Client: A phenylalanine sits on a strand of my target, amid a patch of hydrophobic side chains. The target is a SpoVT-AbrB domain-containing protein from Bacilli, and I have an 84-residue minibinder to face that patch.

Target sequence: MDLNNNNTLSGFHIRKITEGKFKLYPKKYIWHIPKNLRHLNIQPGDIVEVRAKDQKAPVLVVNVYREELEEVGKVYQRVTKLIERTPKKETVSSL

Starting design: NDERRKRRLRRRVRRLRRQLRRLRRRVRRNPRIRAKFRVNILLAAIDMLLEQIEMADDVDDFETLVNELETAVNNLEGAVEAAQ

Predicted structure:
Amino acid sequence: MDLNNNNTLSGFHIRKITEGKFKLYPKKYIWHIPKNLRHLNIQPGDIVEVRAKDQKAPVLVVNVYREELEEVGKVYQRVTKLIERTPKKETVSSL
Amino acid sequence: NDERRKRRLRRRVRRLRRQLRRLRRRVRRNPRIRAKFRVNILLAAIDMLLEQIEMADDVDDFETLVNELETAVNNLEGAVEAAQ
Repeated sequence: MDLNNNNTLSGFHIRKITEGKFKLYPKKYIWHIPKNLRHLNIQPGDIVEVRAKDQKAPVLVVNVYREELEEVGKVYQRVTKLIERTPKKETVSSL
Repeated sequence: NDERRKRRLRRRVRRLRRQLRRLRRRVRRNPRIRAKFRVNILLAAIDMLLEQIEMADDVDDFETLVNELETAVNNLEGAVEAAQ
């Protein structure tokens, strides 16, 4: 895996309503992808668990990108794990 | 320039809206697909992205949103195929 350049993702919080139903919060938020998770190659469409204040919460990933490390004044909470990958489209790749 | 970029982006959005209409019909017609969590969450995200596209003023923001929409629509298509 050579995609450890991406260190940031944006996504929508998945809100549990009742009895297993959900909605998305309407605002995108940003989380940091820690180094130990970068080998997972998190992609848009994946569902990840993130730290949100005192809780862990699921997020639908919308975008994955790189921001300059150590930006002063920006501290994002972290992705904590990959919950579910998006189904892959068929890819032809052979040696 | 911005004008050519906007025209190309609007054309992309029209193509994606046609694809989305077809996918929505497939979802509507199949209870198995309609019941899938991933299908429903992707549809919700697509609706939010389309709303944000309508409000976008900056061409760079517009392009970012269109790229995100395209990825979400492609992911929806994959989820629909997987649910059949």

Consultant: That is the target's Phe22. Binder helix 3 lies across it and the target's Phe12, Ile14 and Leu24, while helix 4 reaches the target's Lys28 and Pro87. All structures and binding effects here are computed, not measured. Each mutant is built on and compared with the reference, meaning the best design so far.

Client: Does the binder edit Arg38Tyr enhance affinity over the starting design?

Consultant: Yes, predicted affinity is enhanced. On helix 3, arginine forms a salt bridge with target Glu84 and hydrogen bonds to the backbone of Gly45 and Arg85. Tyrosine gives those up but still rests against the target's Glu84, Thr86 and Pro87, suggesting that a ring suits this surface better than a charge. This mutant becomes the reference.

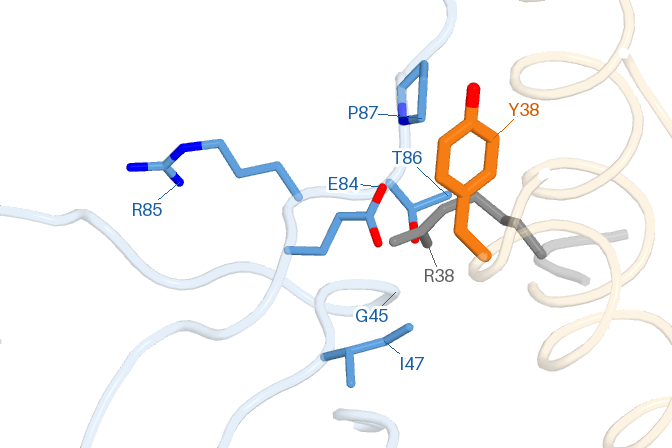
Arg38Tyr beside target Gly45, Glu84, Thr86 and Pro87, with the old side chain gray, the new one orange and target residues blue. In every panel, a dashed line is a polar contact in that particular model; the discussion ignores those that don't recur across predictions.

Client: Is Ile41Met + Glu68Asp likely to hurt the interaction?

Consultant: Yes, it is predicted to hurt badly. Binder Ile41 on helix 3 nestles among target Ile14, Phe22, Ile47 and Leu60, and Glu68 on helix 4 pairs with target Lys28. The mutant cannot be placed reliably, so neither edit can be singled out.

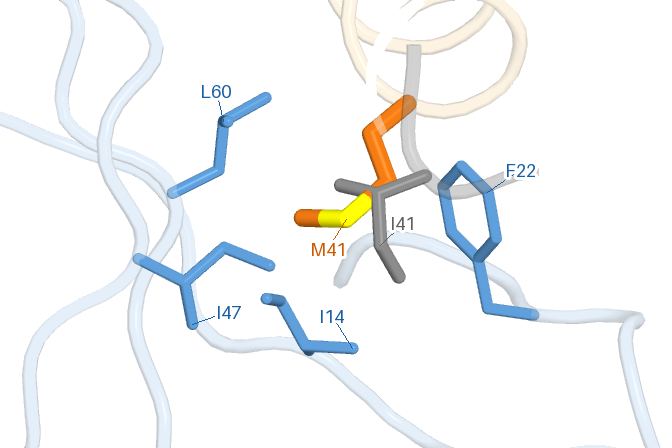
Ile41Met with target Ile14, Phe22, Ile47 and Leu60.

Client: Would you expect Phe37Arg + Ala44Gly to help the binder engage?

Consultant: Yes, it is expected to help. Both sit on helix 3. Arginine keeps phenylalanine's contact with target Phe22 but not Ile47. Alanine leans on Phe22, whereas glycine only grazes it and Leu24, and binder Ala45 now meets that leucine. Removing the methyl may let the helix settle differently, though the credit cannot be divided. Both edits join Tyr38 in the reference.

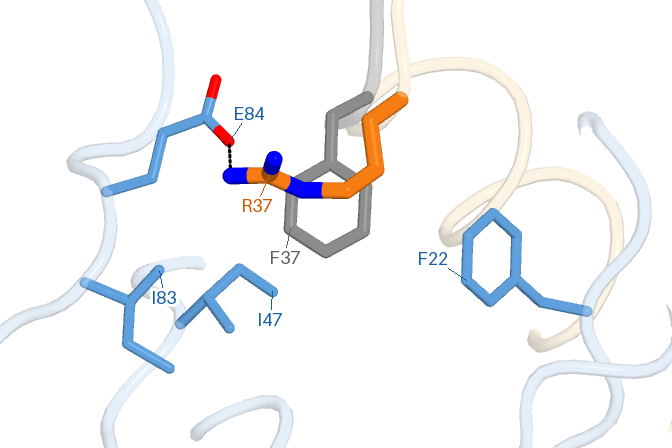
Phe37Arg with target Phe22, Ile47, Ile83 and Glu84.

Client: Should Gln52Trp count as a gain-of-binding mutant?

Consultant: No, it loses a great deal of predicted binding. Glutamine on helix 3 touches target Pro26, and tryptophan spreads onto Leu24 and Tyr25 too. But the binder shifts: its Met48 leaves target Phe12 and Pro26, and its Glu68 loses the salt bridge. The large ring seems to displace useful contacts.

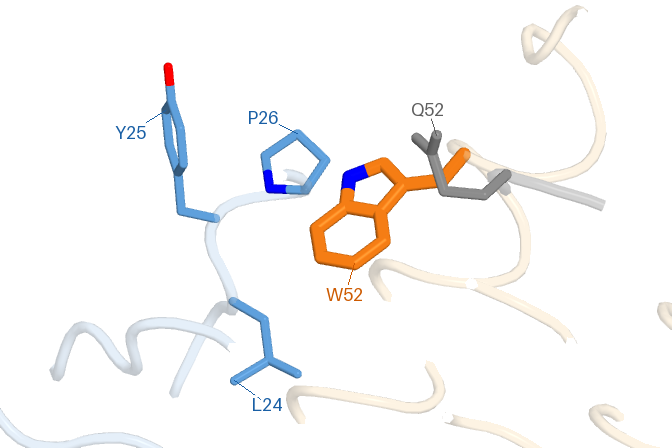
Gln52Trp with target Leu24, Tyr25 and Pro26.

Client: Is Ala72Leu worse at binding than the reference?

Consultant: Yes, far worse in the prediction. This helix 4 alanine has no steady target contact, and leucine merely brushes target Gly45 and Val61. Meanwhile, binder Asn40 loses target Gly20 and Phe22, and binder Tyr38 loses target Glu84. The added bulk may disturb how helix 3 sits.

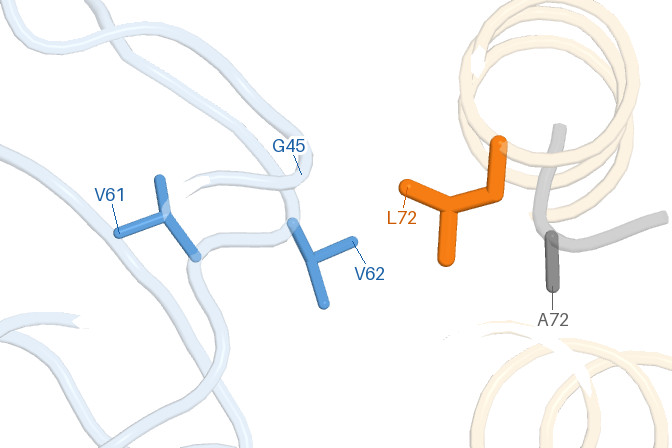
Ala72Leu with target Gly45, Val61 and Val62.

Client: Is binding impaired by Arg37Lys?

Consultant: Yes, modelled binding is severely impaired. Lysine retains target Phe22 and even adds a salt bridge to Glu84, but binder Asn40 loses target Gly20 and Phe22, and binder Ile41 loses target Ile47. Positive charge alone apparently cannot stand in for arginine's longer, flat-ended side chain.

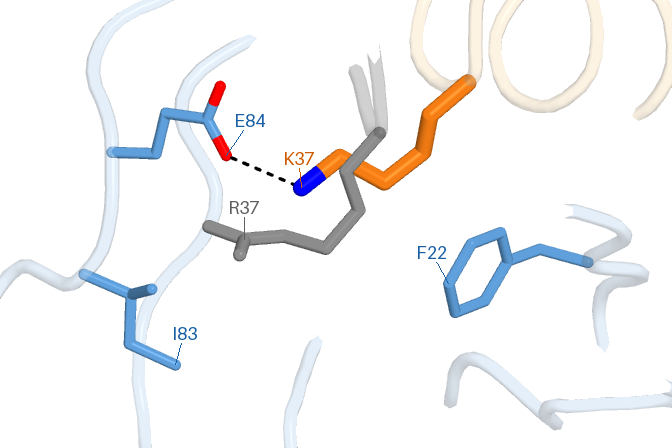
Arg37Lys with target Phe22, Ile83 and Glu84.

Client: Does Ile33Ala + Tyr38Lys show enhanced affinity over the reference?

Consultant: No, predicted affinity is greatly diminished. Binder position 33, on helix 2, has no steady target contact either way. In the current reference, Tyr38 lies against target Gly45, Ile47, Glu84, Thr86 and Pro87, hydrogen bonding to Thr86 and the Gly45 backbone. Lysine keeps only the backbone bond and the Glu84 contact. That probably costs something, although Ile33Ala could also affect the binder's fold.

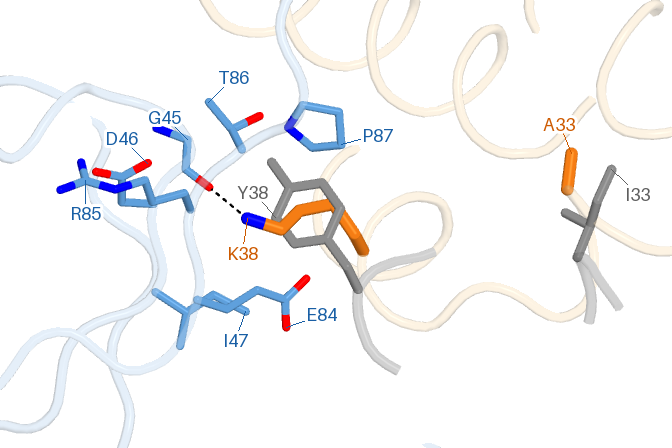
Ile33Ala + Tyr38Lys with target Gly45, Ile47, Glu84, Thr86 and Pro87.

Client: Is Met48Ser + Glu68Asp likely to hurt the interaction?

Consultant: Yes, the computed damage is large, and no dependable bound arrangement emerges. Binder Met48 on helix 3 spans target Phe12, Leu24 and Pro26, which a small polar serine is unlikely to cover. Aspartate keeps Glu68's charge but has less reach toward target Lys28. Either edit could be responsible.

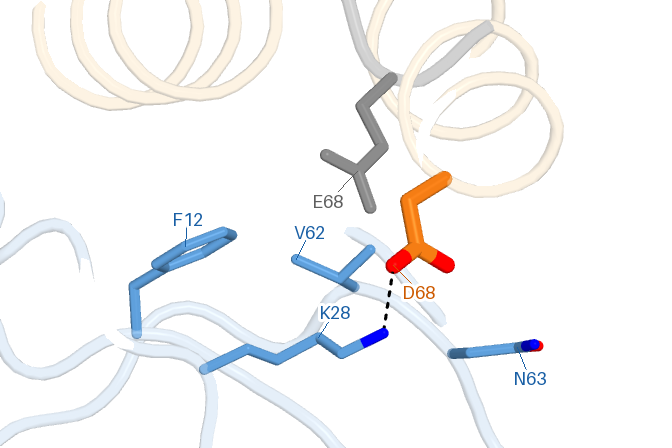
Glu68Asp with target Phe12, Lys28, Val62 and Asn63.

Client: Would you expect Tyr38Lys + Gly78Gln to help engagement?

Consultant: No, it is expected to hinder it. This time lysine keeps tyrosine's hydrogen bonds, but it still misses target Pro87. On helix 4, Gly78 skims that proline, while glutamine meets target Lys89 instead, and binder Ala79 loses the proline too. Uncovering Pro87 may explain the decline.

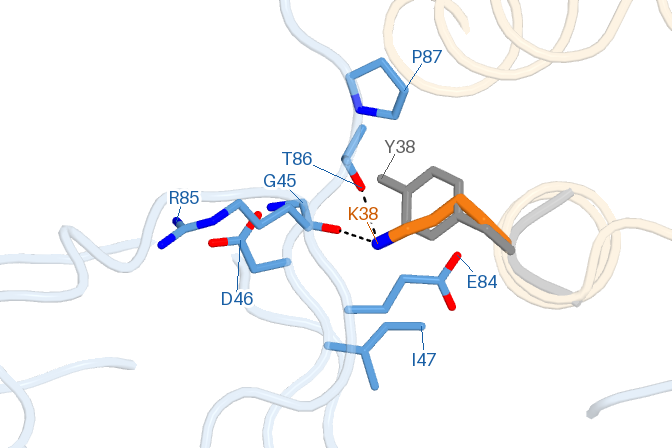
Tyr38Lys with target Gly45, Ile47, Glu84, Thr86 and Pro87.

Client: Should Leu42Pro + Gln52Phe be considered a gain-of-binding mutant?

Consultant: No, predicted binding falls sharply, with no trustworthy placement. In the reference, binder Leu42 only grazes target Leu60, and binder Gln52 meets target Pro26. Proline could disrupt helix 3 and phenylalanine could crowd the target loop, but their effects cannot be separated.

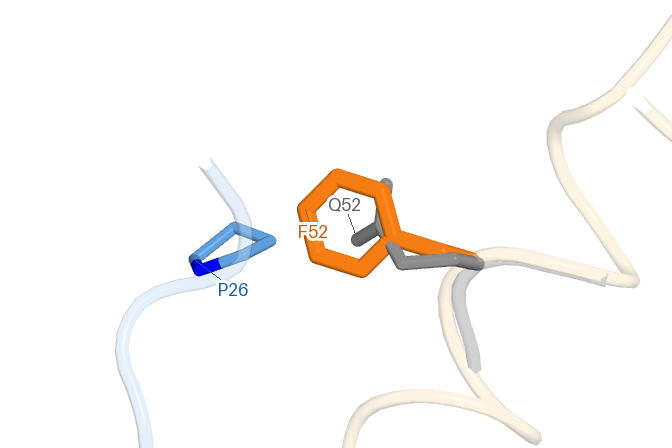
Gln52Phe with target Pro26, the mutant laid onto the reference's pose.

Client: Does Tyr38Ile + Gly44Val bind worse than the reference?

Consultant: Yes, far worse as modelled. Isoleucine touches only target Ile47 and Thr86, without tyrosine's hydrogen bonds. Valine presses on target Lys23 and Leu24, where glycine makes little contact, and binder Ala45 loses that leucine. Both the missing ring and the extra bulk are plausible causes.

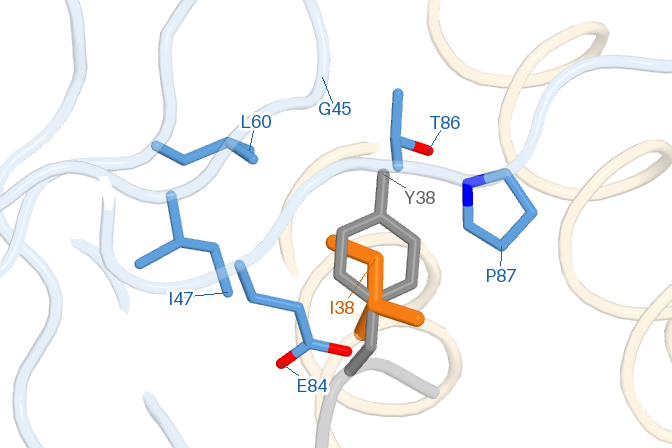
Tyr38Ile with target Gly45, Ile47, Glu84, Thr86 and Pro87.

Client: Is binding impaired by Glu68Leu?

Consultant: Yes, it is predicted to be impaired. Glutamate forms a salt bridge with target Lys28 and rests on Val62. Leucine cannot pair with the lysine and scarcely reaches target Phe12 and Val62, so it seems to surrender a charge pair for little return.

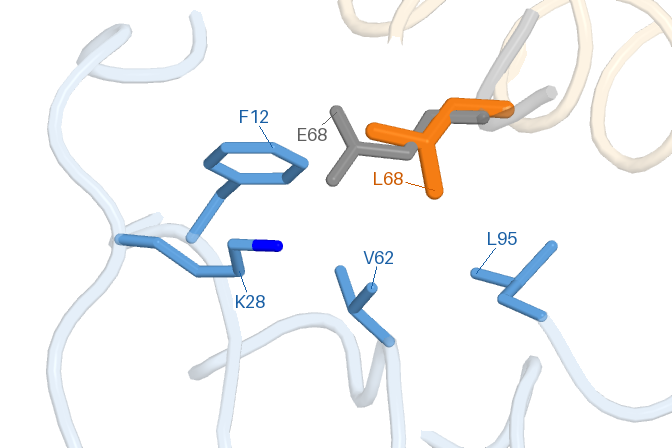
Glu68Leu with target Phe12, Lys28 and Val62.

Client: Does Gln52Tyr enhance affinity?

Consultant: No, computed affinity drops steeply. Tyrosine touches target Pro26 as glutamine does, but the binder moves. Its Arg37 and Asn40 leave target Phe22, and its Tyr38 leaves target Glu84. As with tryptophan, an aromatic ring here appears to unseat contacts far along the helix.

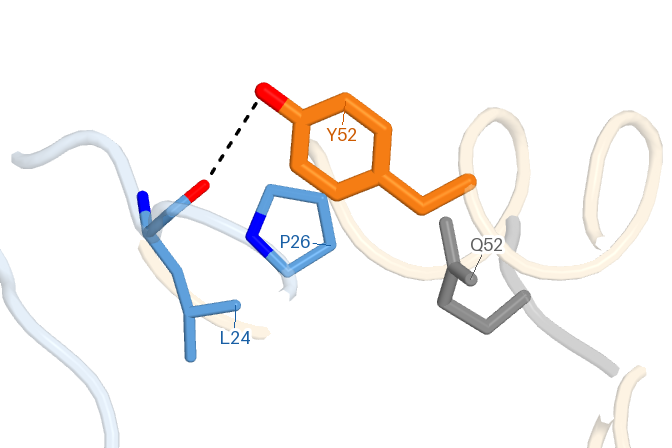
Gln52Tyr with target Leu24 and Pro26.

Client: Is Leu49Lys likely to hurt the interaction?

Consultant: Yes, the prediction is that it hurts severely. This helix 3 leucine sits against target Phe12. The mutant has no reliable bound structure to inspect, but putting a charge against that hydrophobic ring is probably costly.

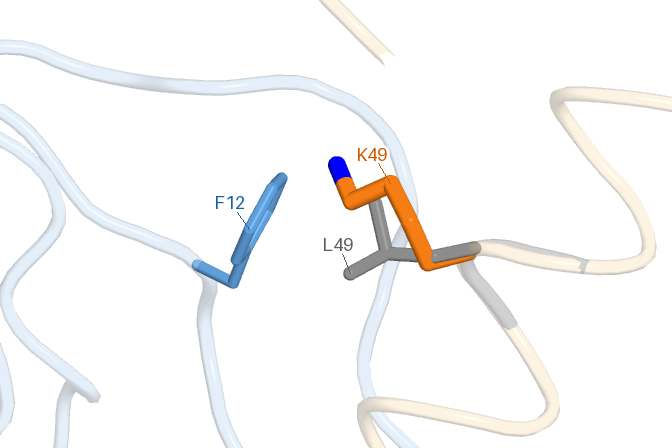
Leu49Lys with target Phe12, the mutant laid onto the reference's pose.

Client: Would you expect Tyr38Asn + Ala79Val to help engagement?

Consultant: No, it is expected to hinder it greatly. Asparagine touches and hydrogen bonds to target Glu84 but gives up tyrosine's other partners. Valine on helix 4 keeps alanine's contact with target Pro87. The contacts point toward position 38, without isolating it.

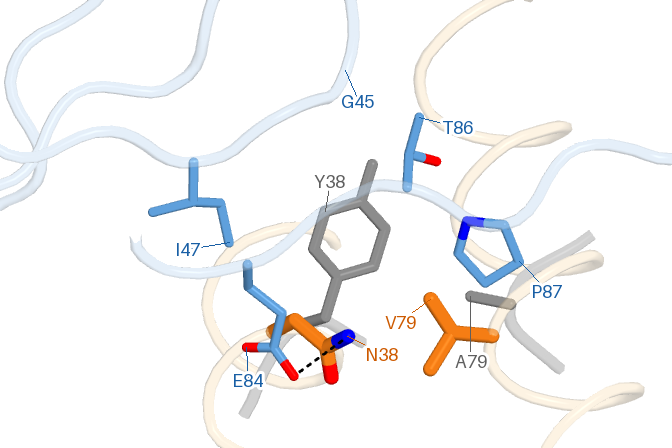
Tyr38Asn + Ala79Val with target Gly45, Ile47, Glu84, Thr86 and Pro87.

Client: Should Tyr38Arg count as a gain-of-binding mutant?

Consultant: No, the predicted loss is large. Restoring the starting arginine recovers the salt bridge to target Glu84 and the backbone bond to Arg85, but sacrifices the Ile47 contact and the Thr86 hydrogen bond. Binder Asn40 also leaves target Gly20 and Phe22. Again, tyrosine's fit seems to outweigh charge pairing.

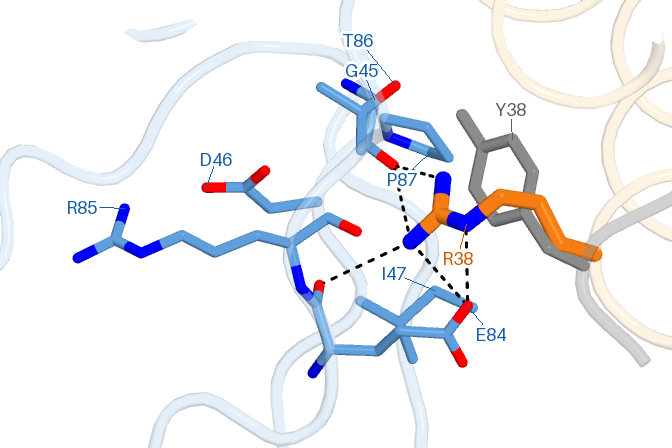
Tyr38Arg with target Gly45, Ile47, Glu84, Arg85, Thr86 and Pro87.

Client: Is Arg37Tyr + Tyr38Gln worse at binding than the reference?

Consultant: Yes, it is predicted to be much worse. Tyrosine at 37 keeps target Phe22 and adds Ile47. Glutamine at 38 retains the bond to target Gly45 and touches Ile47 and Glu84, but loses Thr86 and Pro87. A ring next door apparently does not compensate, though either edit may contribute.

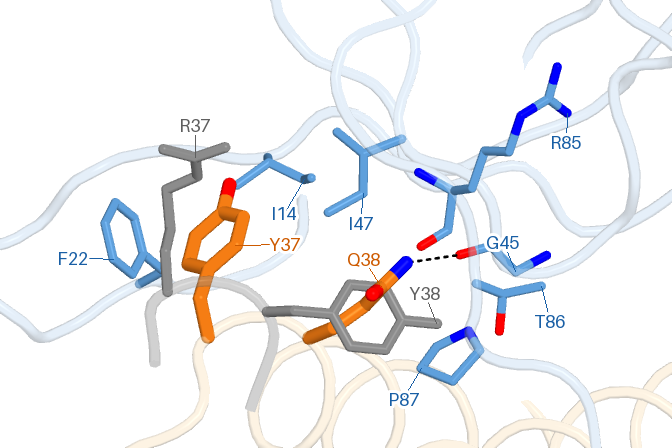
Arg37Tyr + Tyr38Gln with target Phe22, Gly45, Ile47, Thr86 and Pro87.

Client: Which design comes out best overall?

Consultant: Arg38Tyr + Phe37Arg + Ala44Gly, which is predicted to bind far better than the start and has a confidently modelled interface.

Final design: NDERRKRRLRRRVRRLRRQLRRLRRRVRRNPRIRAKRYVNILLGAIDMLLEQIEMADDVDDFETLVNELETAVNNLEGAVEAAQ

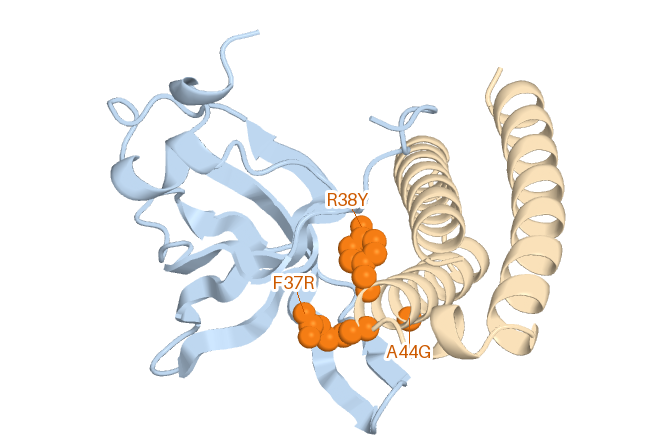
The whole final complex, with the target pale blue, the binder pale orange and side chains that differ from the start as orange spheres.

Client: What does this target want from a binder?

Consultant: The predictions favor a hydrophobic face on helix 3, with binder Ile41 against target Ile14, Phe22 and Ile47, and binder Met48 and Leu49 around target Phe12. Of those, only Leu49 is edited alone. At binder position 38 they favor tyrosine, which combines broad packing with hydrogen bonds to target Gly45 and Thr86. They also favor arginine at 37 together with glycine at 44, and glutamate at 68 opposite target Lys28.

They disfavor aromatic rings at binder position 52, leucine at 68 or 72, and lysine at 37 or 49. A new salt bridge or a larger side chain looks like a poor trade when it costs helix 3 its existing contacts.